# Substitutions in a minibinder against a Roadblock/LAMTOR2 domain

The surface the binder covers runs from the target's N-terminal loop and adjoining helices across to a glycine-rich stretch of strand and loop. The target is a Roadblock/LAMTOR2 domain-containing protein from an Omnitrophica bacterium, and the binder is a helical miniprotein of 89 residues. Every structure and binding effect described here is computed, not measured.

Target sequence: MDENLTPTEIFYKMRNQALNLEPEDIGVHPSKDLKHVYGILMEIGHPDGVVTLIVLADGTVSLYYENGGGLIGAGGEAEVHKAAEEFLKVVEGHHRHFQEAHVGKLPEDGQVLFYVLTYRRGILTGEASETKLGDKTHGLTEVFFAGHNVISELRRIEEFREAE

Starting binder sequence: MRSRRSRLSFYRNPRNRTTSQRVDYVFQLIFFLARLIQRHGLPEEMEKLEEIAKVIFSDPRRLQAEPPRFAEQLEELLAEVEAAAERQR

The starting design, which has no reliably predicted position on the target, serves as the first lead.

## 1. F27->L

F27->L gives a large predicted gain over the starting design. The binder now adopts a defined pose, with L27 on helix 2 resting against target I10, K13 and M14. Leucine probably fits this largely nonpolar helical patch better than the bulkier phenyl ring does. This candidate becomes the current lead.

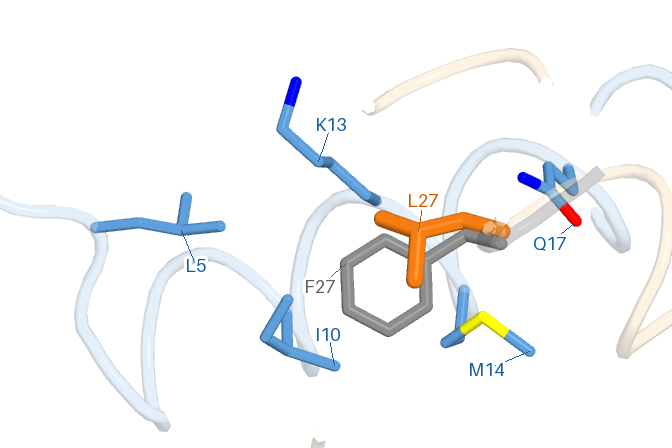
F27->L beside target I10, K13 and M14, with the old side chain gray, the new one orange and target residues blue. These views use one predicted model apiece and draw its polar contacts as dashes; some don't hold up in repeat predictions, and the text doesn't count them.

## 2. Q38->R

Q38->R is predicted to be neutral. On helix 2, Q38 contacts target T60 and G73 and hydrogen-bonds to the backbone of V61 and I72. Arginine bonds instead to target H81 and the G59 backbone, apparently an even trade. The current lead stays.

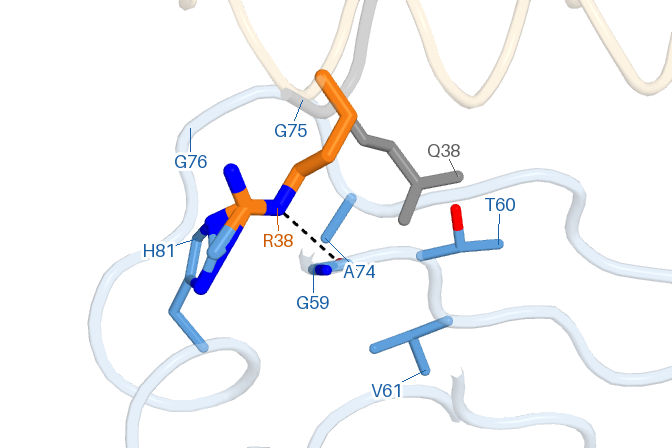
Q38->R with target G59, T60, V61 and H81.

## 3. L63->K

With L63->K, predicted affinity falls sharply. L63 on helix 4 only grazes target L5, yet the candidate loses its defined pose. So light a contact does not explain the loss, though leucine may help support the binder's own fold.

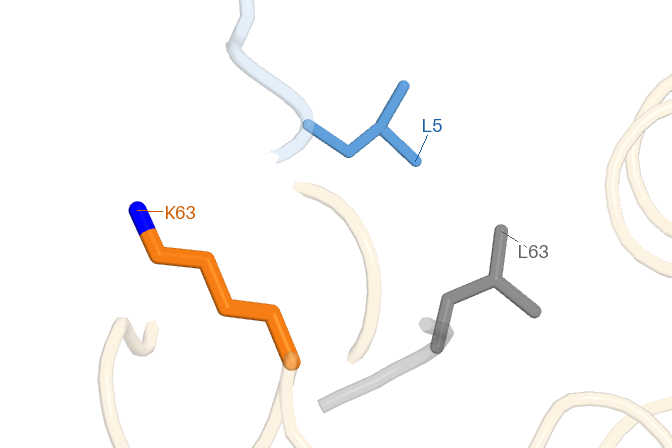
L63->K near target L5, overlaid on the earlier design's pose.

## 4. I56->F

I56->F is predicted to be strongly deleterious. I56 on helix 3 makes marginal contact with target I10, and with phenylalanine the binder cannot be placed reliably. The ring may be too large for the space between the binder's helices and the target.

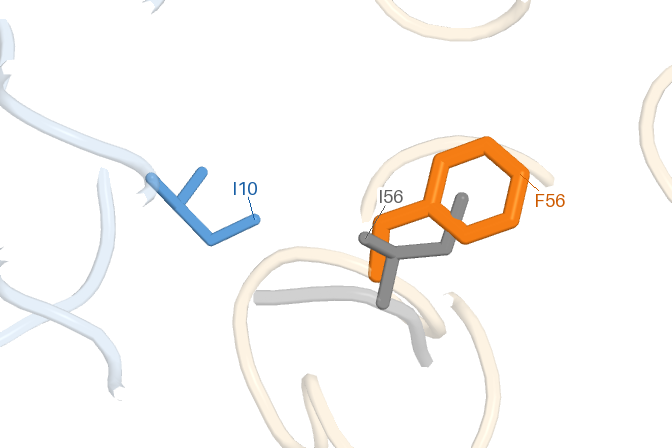
I56->F next to target I10.

## 5. P60->R/R61->L

The P60->R/R61->L candidate is predicted to bind much more weakly. On helix 4 of the current lead, P60 nestles against target L5, T6, P7 and I10, while R61 meets target N4. No dependable pose remains after the change. Putting a charge on this mostly nonpolar patch is a plausible cause, but the pair does not isolate either substitution.

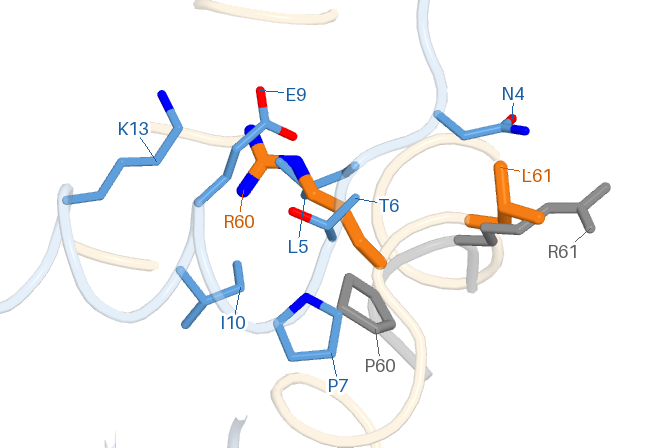
P60->R/R61->L superimposed on the earlier design's pose, near target N4, L5, P7 and I10.

## 6. I30->K/F57->E

I30->K/F57->E brings a large predicted loss. I30 on helix 2 brushes target M14 and I72, and F57 on helix 3 lies against target I10, Y64, G69 and I72. With both residues charged, the binder's placement becomes uncertain. Burying either charge is probably costly, and their shares cannot be separated.

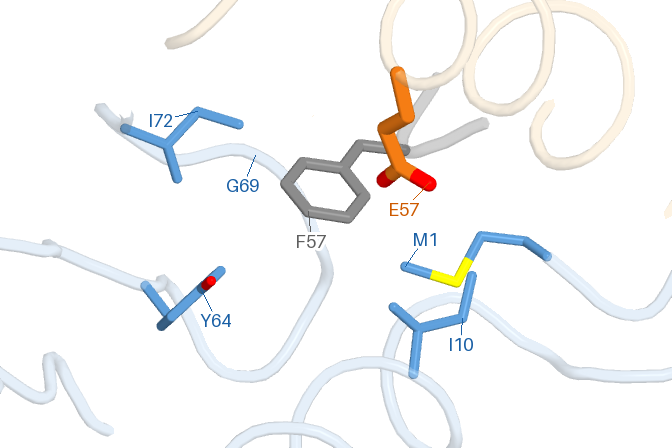
F57->E among target I10, Y64, G69 and I72.

## 7. P60->V

Predicted affinity decreases steeply with P60->V. Proline's fit against target L5, T6, P7 and I10 gives way to an unresolved pose. Valine is nonpolar and similar in size, which suggests that proline's ring shape or backbone constraint matters here. The current lead still carries only F27->L.

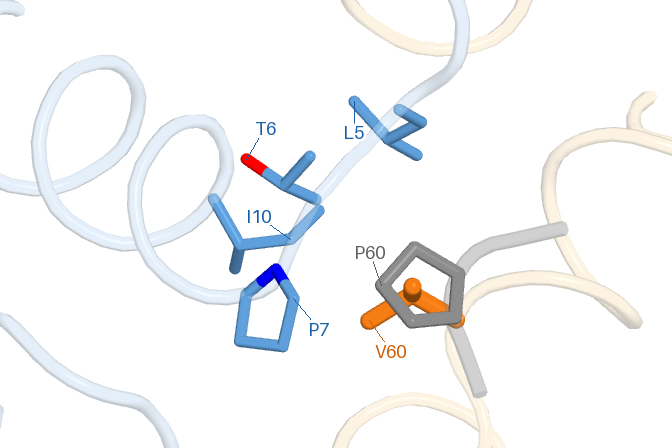
P60->V facing target L5, T6, P7 and I10.

## 8. S20->E/S58->N

S20->E/S58->N is predicted to be beneficial. Neither serine has a lasting target contact, nor does the new N58 on helix 3. E20 on helix 2 forms a salt bridge with target K13, although it also approaches the like charge of target E9. The attraction plausibly outweighs the repulsion, but neither substitution is tested alone. Both enter the current lead.

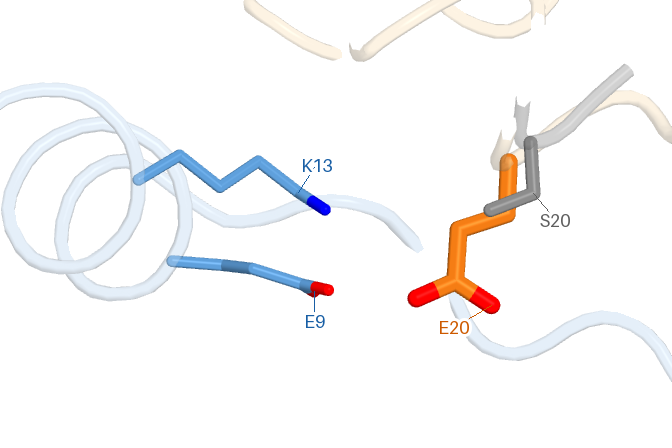
S20->E with target E9 and K13.

## 9. L27->K/R35->K

For L27->K/R35->K, the predicted loss is large. On helix 2, L27 covers target I10, K13 and M14, while R35 leans on target I26 and pairs with D58. The candidate has no settled pose. Lysine at 27 would bring positive charge to a nonpolar patch beside target K13, making it the likelier cause, though the charge-preserving change at 35 may contribute.

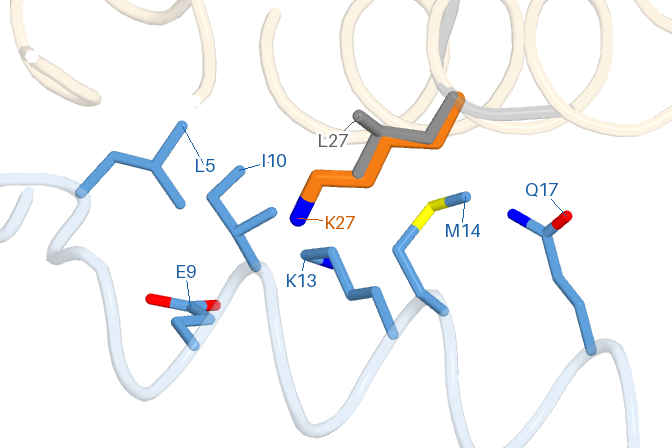
L27->K overlaid on the earlier design's pose, with target I10, K13 and M14.

## 10. I30->L

Predicted affinity rises with I30->L. Where isoleucine only skims target M14 and I72, leucine sits firmly against I72. Binder A34 also reaches that residue as binder L49 leaves it, and new hydrogen bonds involving backbone atoms join binder L27 to target Q17 and binder Q38 to target A74. Moving the side-chain branch outward seems to seat helix 2 better. L30 is carried forward.

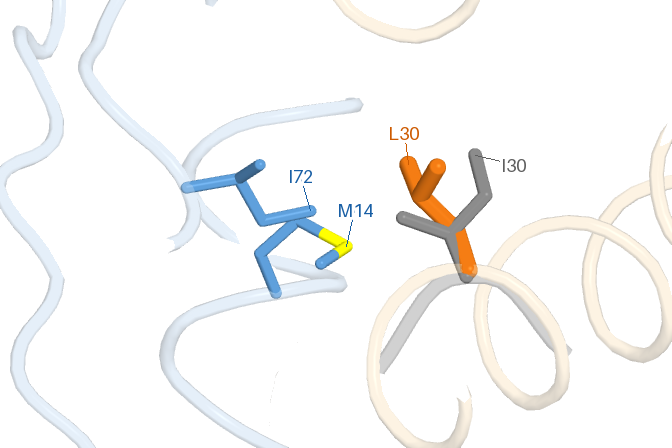
I30->L beside target M14 and I72.

## 11. E50->Q

The E50->Q candidate is predicted to bind more tightly. E50 on helix 3 contacts target L71 and I72, bonds to the I72 and G73 backbone, and forms a salt bridge with R161. Glutamine hydrogen-bonds to the I72 backbone and R161, and its neutral amide may be cheaper to bury against this loop.

Elsewhere, binder V23 gains target K13, binder F31 moves from target M14 and A18 to T60, and binder Q38 switches its backbone partner from target V61 to G59. These shifts may also contribute. This candidate is now the current lead.

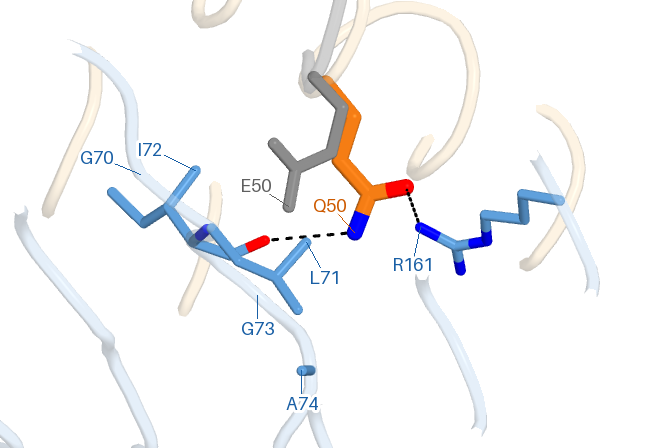
E50->Q with target L71, I72, G73 and R161.

## 12. M46->Q/R61->Q

M46->Q/R61->Q leaves predicted affinity essentially unchanged. On helix 3, methionine's contact with target G73 is replaced by hydrogen bonds to the I72 and G73 backbone, while binder position 61 stays peripheral. Losses elsewhere, including the bond from binder R4 to target D25, may offset the new bonds. Neither substitution is kept.

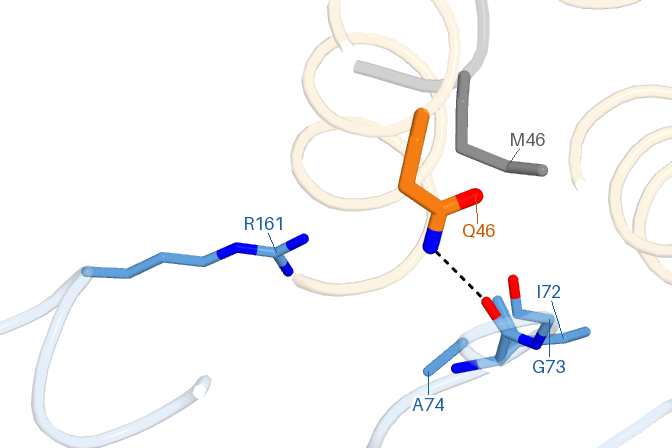
M46->Q near target I72, G73, A74 and R161.

## 13. P60->L

P60->L is predicted to be deleterious. Leucine still touches target T6, P7 and I10 but loses L5, and contacts rearrange along binder helices 1 and 2. The penalty is milder than with valine, yet again a nonpolar side chain seems unable to reproduce proline's geometry.

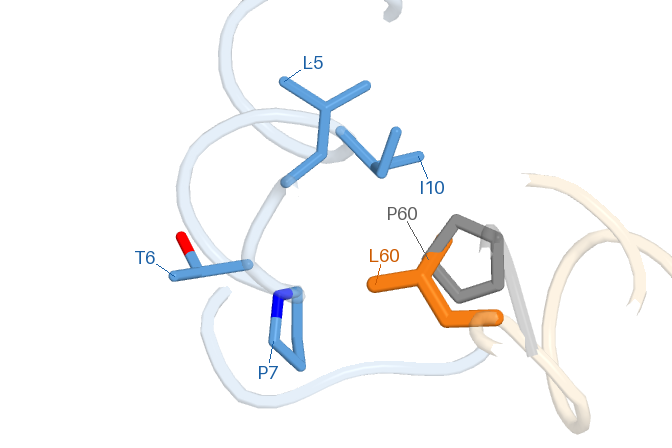
P60->L with target L5, T6, P7 and I10.

## 14. Q28->E/Q38->N

The predicted effect of Q28->E/Q38->N is neutral. On helix 2, position 28 goes from a glancing contact with target Q17 to a hydrogen bond. N38 retains the bond to the target's G59 backbone and adds one to G76. Binder V23 and F31 lose target K13 and T60 respectively, perhaps cancelling the gains. The current lead stands.

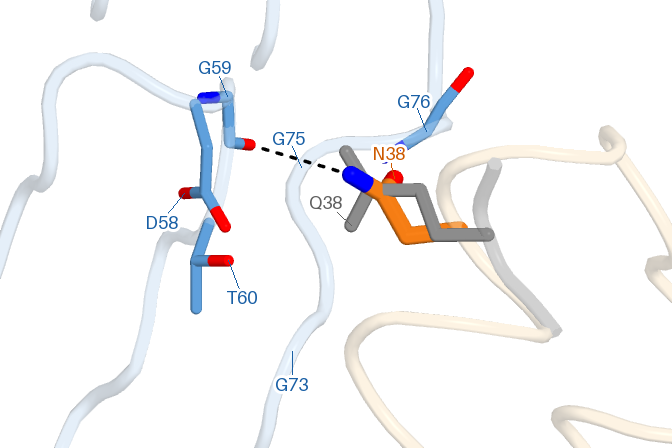
Q38->N beside target G59, T60, G75 and G76.

## 15. Q38->N

Q38->N alone is also predicted to be neutral. The shorter amide again bonds to the backbone of target G59 and G76, while binder R4 and R7 lose their polar links to target D25. The similar outcome with and without Q28->E suggests that it adds little. Q38 is retained.

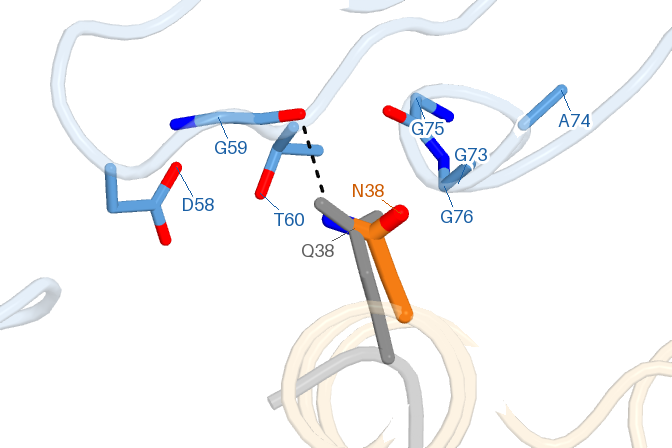
Q38->N with target G59, A74, G75 and G76.

## 16. K54->D

K54->D yields neither a predicted gain nor a loss. K54 on helix 3 has no persistent target contact, and aspartate only just reaches target G70. Although contacts shift elsewhere, this position appears too peripheral for its charge to matter much. The substitution is not kept.

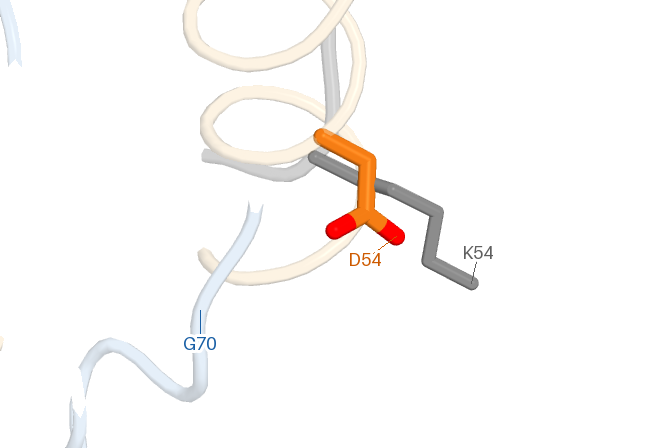
K54->D near target G70.

## The final design and what the target favors

The best design overall is candidate 11, carrying S20->E/F27->L/I30->L/E50->Q/S58->N. It shows a large predicted gain over the start and has a confidently modelled interface.

Final binder sequence: MRSRRSRLSFYRNPRNRTTEQRVDYVLQLLFFLARLIQRHGLPEEMEKLQEIAKVIFNDPRRLQAEPPRFAEQLEELLAEVEAAAERQR

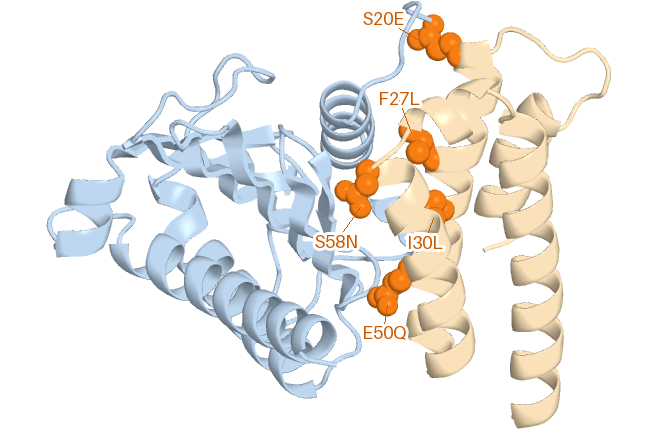
The whole final complex, with the target pale blue, the binder pale orange and side chains that differ from the start as orange spheres.

The predictions favor a nonpolar center with closely matched shapes. That means leucine at binder position 27 against target I10 and M14, leucine at 30 against target I72, and proline at 60 against the target's N-terminal segment. The aromatic binder residues F31 and F57 extend this center, though neither is varied alone.

Around it, the modelled interface pairs opposite charges: binder E20 and D24 with target K13, binder R7 with target D25, and binder R35 with target D58. At binder position 50, glutamine is favored over glutamate even at the cost of a salt bridge. Position 38 accepts glutamine, asparagine or arginine, and 54 accepts either charge. New hydrogen bonds at the rim bring no predicted gain in the candidates that merely trade them for other contacts.

The predictions argue against replacing binder P60, putting an aromatic ring at 56, or placing lysine at 63. On the less direct evidence of paired substitutions, they also favor keeping charge out of binder positions 27, 30 and 57.